# Designing a minibinder against a Saprospirales peptidyl-prolyl cis-trans isomerase

The target is a peptidyl-prolyl cis-trans isomerase from Saprospirales.

Target sequence: MIVEEHNVVTLSYELRNGGPEGEVMEIMNVHYPFKFFCGSDQLLPAFEEQLRGLEEGDAFEFVLPPNLAYGEVDPEQILEIPRSLFDEGDESSLENVLVEGNFIVLSDEEGEDFNGKILSWNEEQVKVDFNHAMAGKTLHFKGVVLNIRKATVDELIRKQVVEEDGVRGWDWGVN

Starting binder sequence: LNIEFYTPEEAIAFQYLSRRQRQVLREAAERYGLTKPERVFARTIARHIPDPDEFARELREIFGGQAR

Modelled complex:
């Protein structure tokens, strides 16, 4: 049995930024593995393609460039915002948190979050990169195929893994 | 307007975790003394468990014993 459409696949993996020695970003191990329905719209297509044809017990290692992952950095999403926006918080700690590379989350009263990375600042403005955190990153995957089984009728209809107590979703942060 | 600040290590998490899941993870990391690999693992698990109460319960089951 191979990794192919209509099978349910169970993996262990590490995801690293850039390459095999990069910062570890995700881990799923044999005690808590990743399980997915092949042919769902929920995963990166290039990720599924790299796994196609593998068997139980096969190791895998591959790289997805940004155009096959979360896309390139969009310079239009790099904005300068007024420094005064940050003055409404605890000013005593502001100098310790306005650090190059730190991330901010701005939440409005409606609960909508705006995620950004601090690039630079001056006395009037803070330059923030609002791209997805994975934008521009090359993704290195290394792992093992732990199990392959046929999907149940319910899983075929839903195109999702169905556990005893319901449907499990997986979100790779594409949205 | 609310503003939260995160280190680069923490920022990976807020791209796919709710505010409550991030709080659960932070509290678990302190309570169980999680190492960096264990924090990465716990963060990854949260993608499967959107309910923060269930997430907290799962982390307790995994890390709440004497041996890890």
């Amino acid at each position: 049995m191979i990794v192919e459409e209509h099978n349910v696949v169970t993996l262990s993996y590490e995801l690293r930024n850039g390459g095999p020695e990069g910062e570890v970003m995700e881990i799923m191990n044999v005690h808590y593995p990743f399980k997915f329905f092949c042919g769902s719209d929920q995963l990166l297509p290039a990720f599924e393609e790299q796994l196609r044809g593998l068997e139980e017990g096969d190791a895998f290692e591959f790289v997805l460039p940004p155009n096959l992952a979360y896309g390139e950095v969009d310079p239009e999403q790099i904005l300068e915002i007024p420094r005064s926006l940050f003055d409404e918080g605890d000013e005593s700690s502001l100098e310790n948190v306005l650090v190059e590379g730190n991330f901010i989350v701005l939440s409005d009263e409606e609960g909508e979050d705006f995620n950004g990375k601090i690039l630079s600042w001056n006395e009037e403005q803070v330059k923030v990169d609002f791209n997805h955190a994975m934008a521009g990153k090359t993704l290195h995957f290394k792992g093992v195929v732990l199990n392959i089984r046929k999907a149940t009728v319910d899983e075929l209809i839903r195109k999702q893994v169905v556990e005893e107590d319901g449907v499990r979703g997986w979100d790779w942060g594409v949205n | 307007l609310n503003i939260e600040f995160y280190t680069p290590e923490e920022a990976i998490a807020f791209q796919y975790l709710s505010r409550r899941q991030r709080q659960v993870l932070r509290e678990a990391a302190e309570r169980y003394g999680l190492t960096k690999p264990e924090r990465v693992f716990a963060r990854t698990i949260a993608r499967h468990i959107p309910d923060p109460d269930e997430f907290a319960r799962e982390l307790r089951e995994i890390f709440g014993g004497q041996a890890r």

All structures and binding outcomes here are computed predictions, and none has been measured.

## The binder's strand and helices

Applied to the starting design, Tyr6→Gln + Arg19→Thr + Glu58→Met is predicted to disfavor binding. The swaps remove an aromatic ring from the binder's strand and charges from helices 2 and 4. Neither design can be placed reliably on the target, so contacts cannot explain the decline.

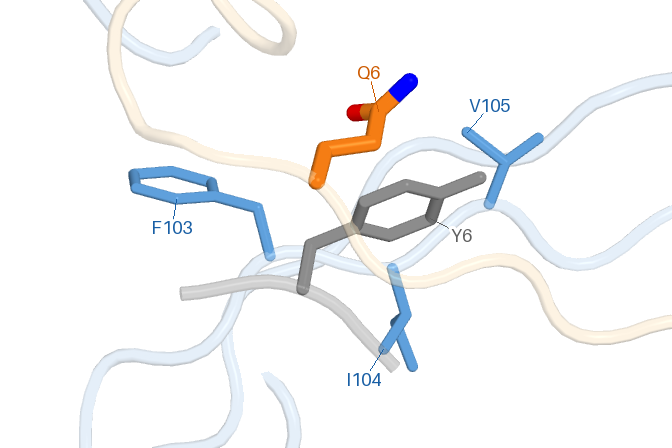
Binder swap Tyr6→Gln, with the old side chain gray, the new one orange, and target Phe103, Ile104 and Val105 blue. In every panel, a dashed line is a polar contact in that particular model; the description keeps to bonds found in a majority of the models.

Tyr6→Phe + His48→Arg, compared with the starting design, gives weaker predicted binding. The strand loses a hydroxyl, and helix 3 trades a compact ring for a long, positive side chain. The binder's placement remains uncertain, and neither swap can be singled out.

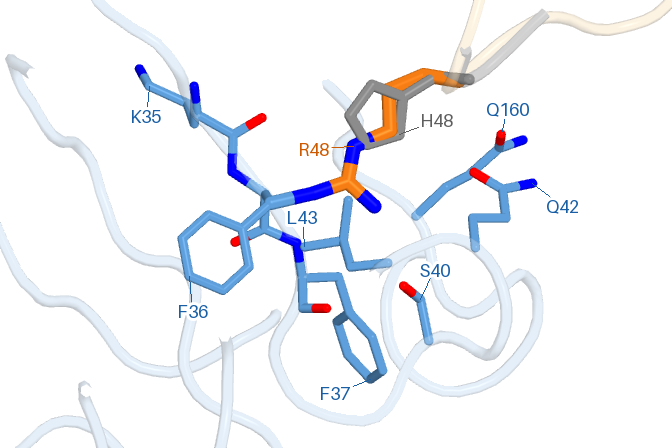
Binder swap His48→Arg, with the old binder overlaid on the new pose, near target Lys35, Phe36 and Phe37.

With Pro8→Gly + His48→Arg, the binder's modelled hold on the target is about unchanged. Glycine allows more backbone freedom than proline in helix 1, but no dependable binding arrangement emerges. The starting sequence remains the best design so far.

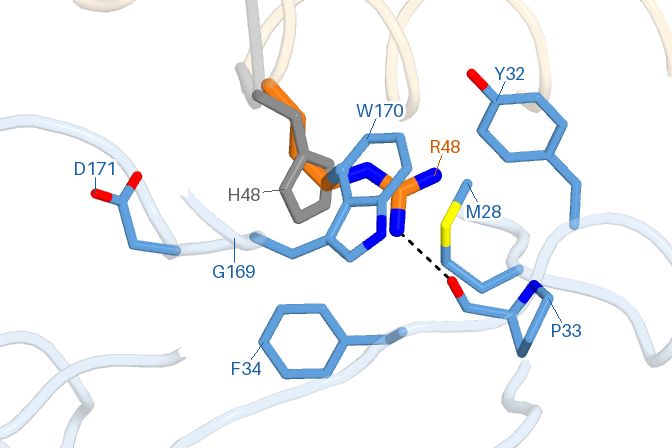
Binder swap His48→Arg near target Met28, Tyr32, Pro33 and Trp170.

## Along helix 3

Introducing Val40→Trp + Ile62→Trp disfavors binding in the prediction. Large rings replace branched side chains in helices 3 and 4. The added hydrophobic surface does not settle the binder on a site, leaving no trustworthy contacts to interpret, and both swaps are dropped.

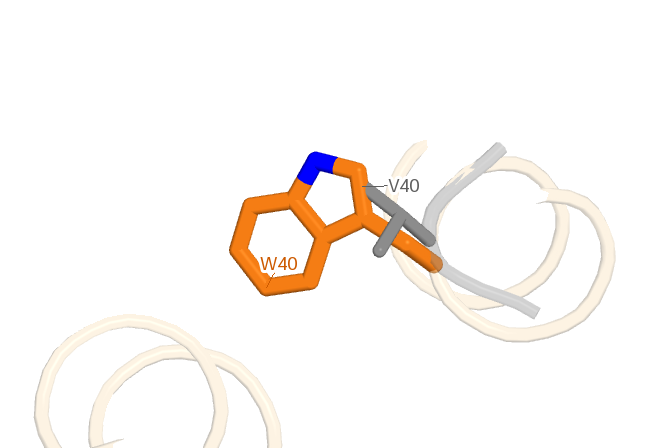
Binder swap Val40→Trp, with the old binder overlaid on the new pose and no target residue near enough to draw.

Ile45→Val, set against the starting design, is predicted to bind more strongly. The binder now takes a well-defined position, with its Val45 in helix 3 resting against target Tyr32. Valine is one carbon smaller than isoleucine, which may let the helix sit more comfortably against that ring. This mutant becomes the best design so far.

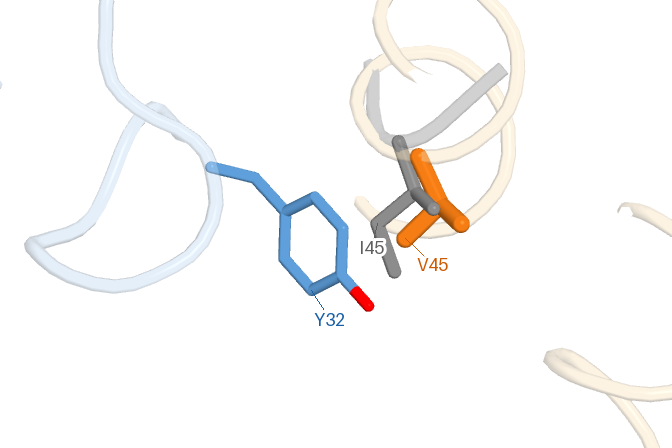
Binder swap Ile45→Val beside target Tyr32, with the old binder overlaid on the new pose.

With His48→Val, the predicted hold loosens sharply. Binder His48 lies against target Tyr32 and Pro33 and hydrogen-bonds to the backbone of Pro33. Valine offers neither a ring nor a side-chain hydrogen bond, and the binder loses its defined position. Because the swap comes alone, it suggests that this histidine anchors helix 3. His48 stays.

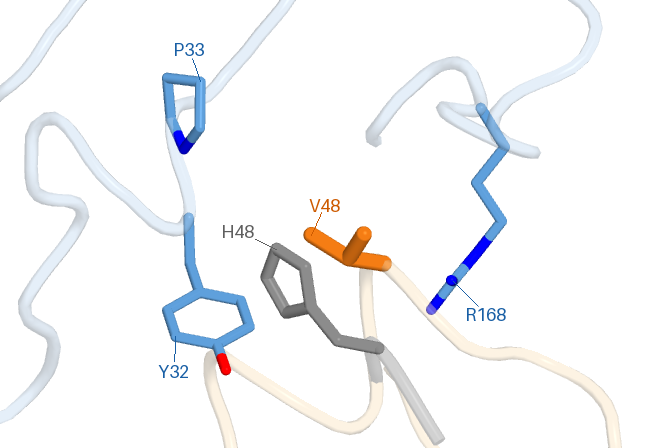
Binder swap His48→Val beside target Tyr32, Pro33 and Arg168.

Applied to the best design so far, Pro37→Leu + Phe41→Tyr + Ile49→Phe is expected to favor binding. Binder Leu37 keeps proline's contact with target Val24 and also reaches Ile27. Binder Tyr41 still meets target Asn29 and Tyr32, giving up Ile27 but adding a hydrogen bond to Asn29, as its hydroxyl allows. In the following loop, binder Phe49 grazes target Tyr32, where isoleucine has no lasting contact.

Binder Val40 meanwhile loses touch with target Val24 and Met25. The new contacts may outweigh that loss, though no single swap can take the credit. All three are carried forward.

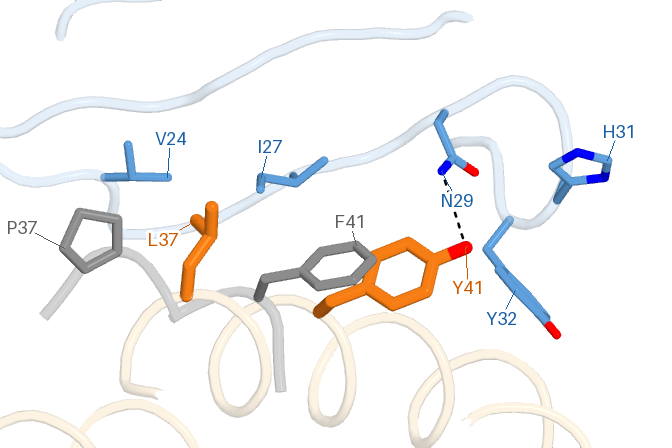
Binder swaps Phe41→Tyr and Pro37→Leu with target Val24, Ile27, Asn29 and Tyr32.

## Helix 1 and the rings of helix 3

Leu1→Ile + Ile12→Trp + Tyr41→Trp, against the best design so far, yields weaker computed binding. Binder Ile1 adds target Leu106 to the existing Leu85 contact, and binder Trp12 in helix 1 spreads from target Met25 to Leu15 and Met134. However, binder Trp41 keeps only target Tyr32, losing the Asn29 hydrogen bond. Binder Leu37 and Glu58 also part from target Ile27 and Tyr32, respectively. Extra packing in one place apparently fails to repay losses in another, and the mutant is set aside.

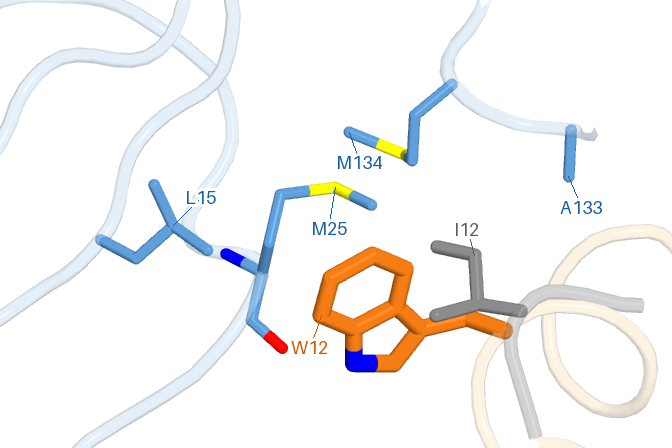
Binder swap Ile12→Trp among target Leu15, Met25, Ala133 and Met134.

With Tyr41→Leu + His48→Asn, the modelled hold becomes far looser, and the binder has no reliable placement. Leucine cannot reproduce the hydrogen bond from binder Tyr41 to target Asn29. Asparagine is polar, but lacks the ring that binder His48 lays against target Tyr32, Pro33 and Trp170. Either loss could be responsible, and neither swap is kept.

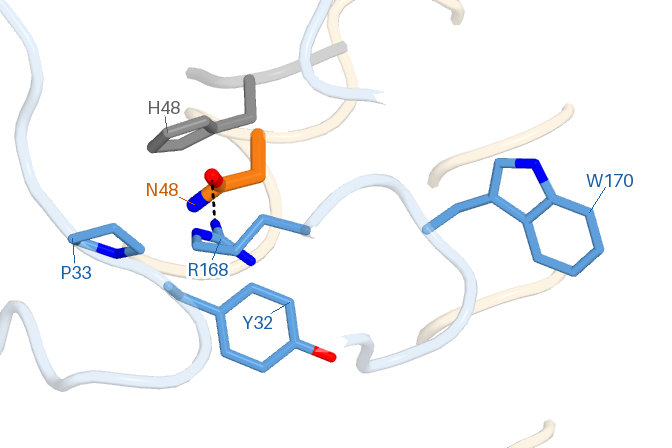
Binder swap His48→Asn with target Tyr32, Pro33, Arg168 and Trp170.

Adding Ile12→Phe + Arg57→Glu favors predicted binding. Binder Phe12 keeps isoleucine's contact with target Met25 and extends to Ala133 and Met134, nonpolar partners that suit an aromatic ring. Binder Tyr16 now meets target Asn115 and Ala133, hydrogen-bonding to the latter's backbone, although some contacts lapse, including binder Arg43's hydrogen bond to the target Met25 backbone.

Binder position 57, in helix 4, makes no steady contact before or after. Phe12 is therefore the likelier contributor, but an effect of the charge reversal cannot be excluded. Both swaps are kept.

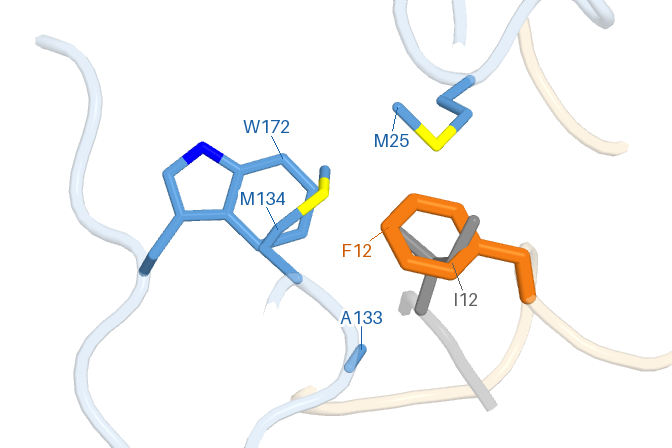
Binder swap Ile12→Phe among target Met25, Ala133, Met134 and Trp172.

Thr7→Ser, relative to the best design so far, is predicted to bind more weakly. In the loop before helix 1, threonine only brushes target Asn102, and serine only brushes Phe103. Other contacts shift: binder Phe14 gains target Val105, while binder Phe5 and Phe12 lose target Phe86 and Ala133, respectively. Threonine may help orient the strand and helix, since its own contact explains little. It is retained.

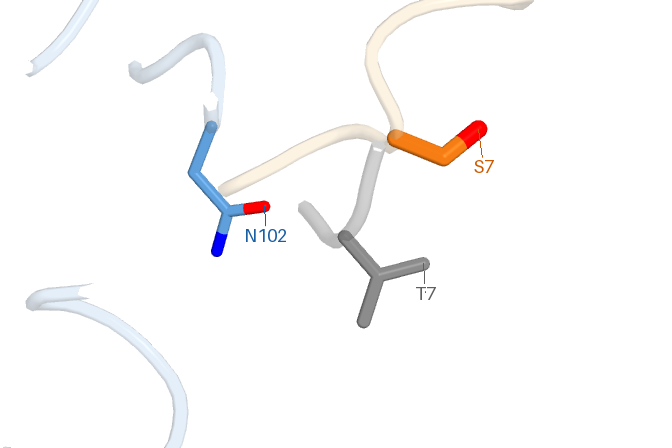
Binder swap Thr7→Ser beside target Asn102.

## Around target Tyr32 and the paired strands

With Leu37→Lys + Tyr41→His + Ile62→Trp, the computed hold loosens greatly, and the binder's position becomes uncertain. Lysine brings a charge where leucine meets the nonpolar target residues Val24 and Ile27. Histidine may fall short of target Asn29, and tryptophan may crowd target Tyr32, which binder Ile62 already touches. These possibilities cannot be separated, and all three swaps are discarded.

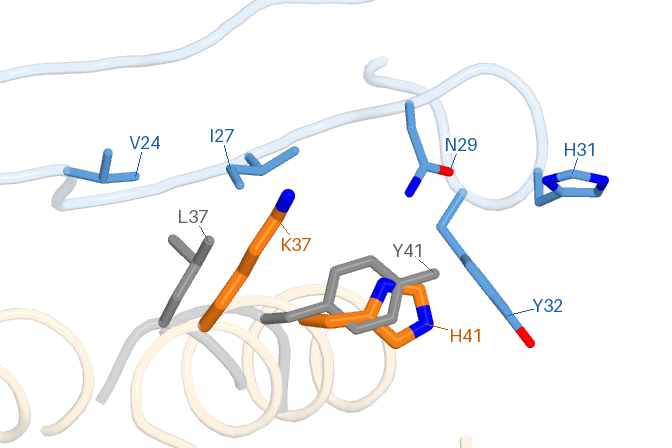
Binder swaps Tyr41→His and Leu37→Lys with target Val24, Ile27, Asn29 and Tyr32.

Applied to the best design so far, Asn2→Thr + Val45→Ile + His48→Asn is predicted to disfavor binding heavily, leaving no dependable arrangement. Binder Asn2 pairs with target Ser107 through their backbones, which threonine could in principle also do. Suspicion falls more on helix 3, where the swaps restore the bulkier isoleucine and remove the histidine ring, both beside target Tyr32. The mutant is dropped.

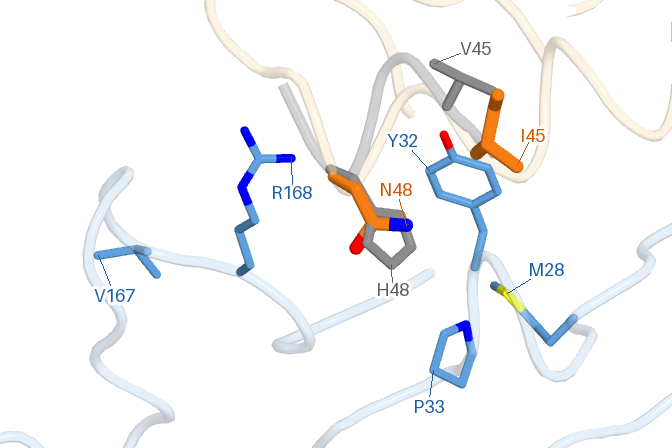
Binder swaps His48→Asn and Val45→Ile near target Met28, Tyr32 and Pro33.

Tyr6→Arg + Arg19→Val + Phe49→Arg, compared with the best design so far, gives far weaker modelled binding and no settled position. Binder Tyr6 pairs with the backbone of target Phe103 and leans on Val105, while binder Phe49 now rests on target Tyr32. Charged arginines are probably poor substitutes for these rings. Binder Arg19 has no steady target contact, though valine could unsettle helix 2. None of the swaps is kept.

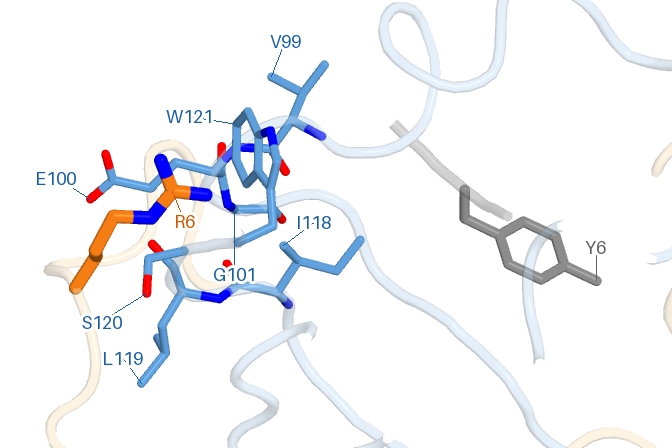
Binder swap Tyr6→Arg, with the mutant overlaid on the earlier design's pose, near target Val99, Glu100, Gly101 and Ile118.

## Around target Glu26 and the binder's N terminus

With Arg47→Lys, the predicted hold loosens. Both side chains form a salt bridge from helix 3 to target Glu26. Lysine loses arginine's hydrogen bond to the backbone of target Asp171, but touches Met28 and bonds to Trp170 through its own backbone. Among the shifts elsewhere, binder Phe12 and Tyr16 lose target Ala133 and Asn115, respectively. Preserving the charge seems insufficient, perhaps because arginine's broader hydrogen-bonding group helps position the binder. Arg47 stays.

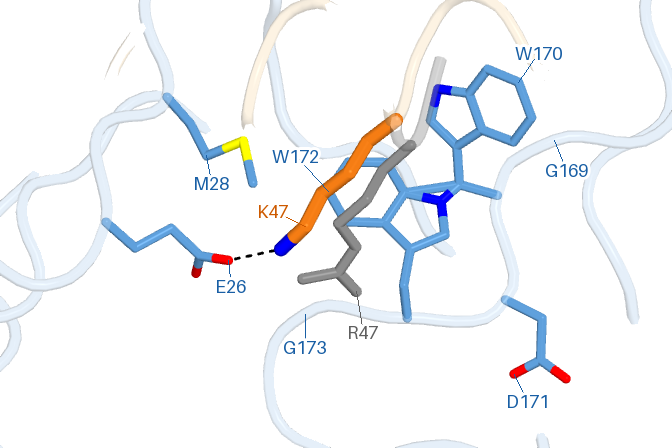
Binder swap Arg47→Lys with target Glu26, Met28, Trp170 and Asp171.

Introducing Gln15→Ile + Arg39→Leu + Val40→Ile is computed to favor binding. In helix 1, binder Ile15 keeps glutamine's contact with target Phe103 and adds Asn115. In helix 3, binder Ile40 spans target Val24, Glu26 and Ile27, where valine reaches only Glu26, although binder Leu37 gives up Ile27. Binder position 39 has no steady target contact either way. Fuller nonpolar packing plausibly explains the gain, and all three swaps go forward together.

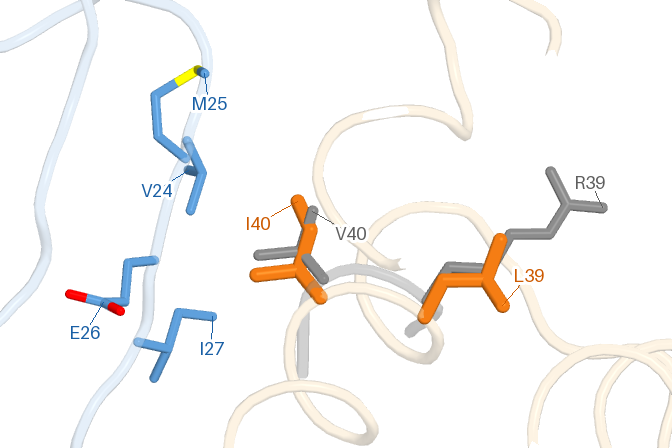
Binder swaps Val40→Ile and Arg39→Leu with target Val24, Met25, Glu26 and Ile27.

Ile40→Gln, against the best design so far, is predicted to bind far more weakly. Glutamine hydrogen-bonds to the backbone of target Val24 but forfeits isoleucine's packing against Val24, Glu26 and Ile27. Distant contacts rearrange too, with binder Ile3 leaving target Ile104 and binder Ile15 leaving target Phe103. This lone swap suggests that a hydrogen bond cannot replace a snug nonpolar fit here, so Ile40 remains.

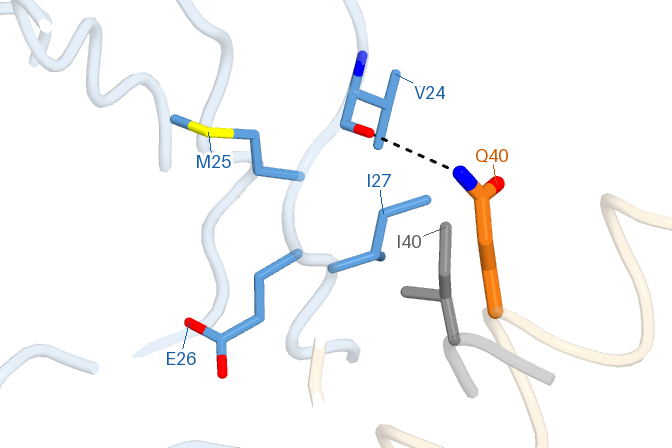
Binder swap Ile40→Gln with target Val24, Met25, Glu26 and Ile27.

With Leu1→Tyr, the expected hold is essentially unchanged. Tyrosine keeps leucine's contact with target Leu85 and adds a hydrogen bond to its backbone, while binder Thr44 loses its packing against target Ile27. A bond at the chain's end may be worth little if water competes for it. Leucine is kept.

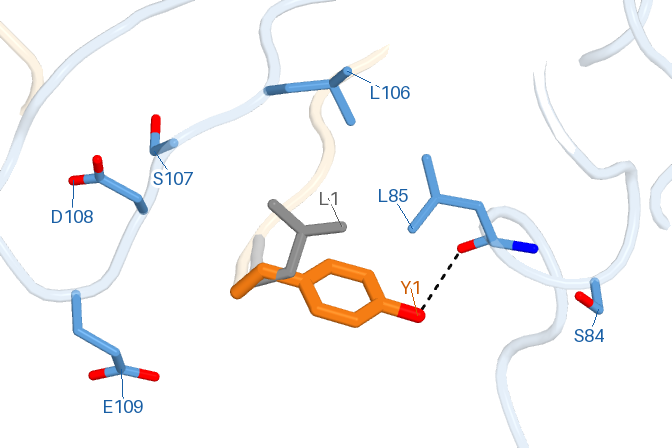
Binder swap Leu1→Tyr near target Ser84, Leu85 and Leu106.

## The whole interface

The best design overall carries Ile12→Phe + Gln15→Ile + Pro37→Leu + Arg39→Leu + Val40→Ile + Phe41→Tyr + Ile45→Val + Ile49→Phe + Arg57→Glu. Its predicted binding is far better than the starting design's, and its interface is modelled with confidence.

Final binder sequence: LNIEFYTPEEAFAFIYLSRRQRQVLREAAERYGLTKLELIYARTVARHFPDPDEFAEELREIFGGQAR

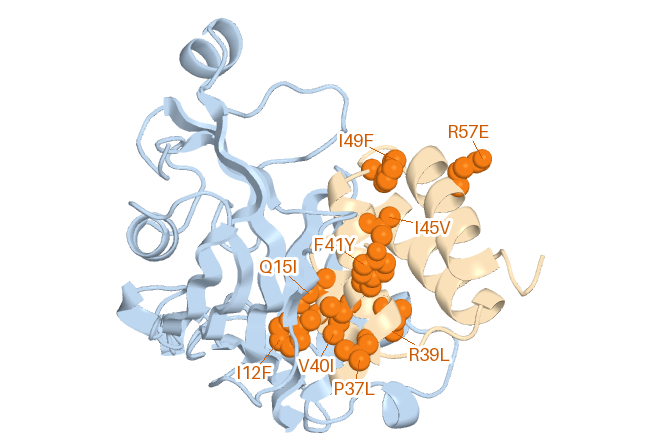
The final complex, with the target pale blue, the binder pale orange and side chains that differ from the start as orange spheres.

The predictions favor a binder that surrounds target Tyr32. Single swaps support a small valine at binder position 45 and a histidine at 48, which also bonds to the target Pro33 backbone. Binder Tyr41, Phe49, Glu58 and Ile62 complete this cluster, with Tyr41 bonding to target Asn29, though these were only changed in combination. Nearby, binder position 40 favors nonpolar isoleucine against target Val24, Glu26 and Ile27, and position 47 favors arginine over lysine opposite Glu26.

The favored design also pairs the backbone of binder residues 2, 4 and 6 with target Ser107, Val105 and Phe103, while binder Ile3 and Phe5 cover target Phe86 and Ile104. Threonine is preferred to serine at binder position 7. Beyond it, binder Phe12, Ile15 and Tyr16 supply aromatic and branched surfaces for target Met25, Phe103, Asn115 and Ala133.

The predictions argue against removing the binder's His48 ring, enlarging Val45 or putting glutamine at position 40. Less directly, they discourage replacing Tyr41 or putting charges at packing positions 6, 37 and 49. A bigger side chain or an extra hydrogen bond is not favored for its own sake, and must be weighed against the contacts it displaces.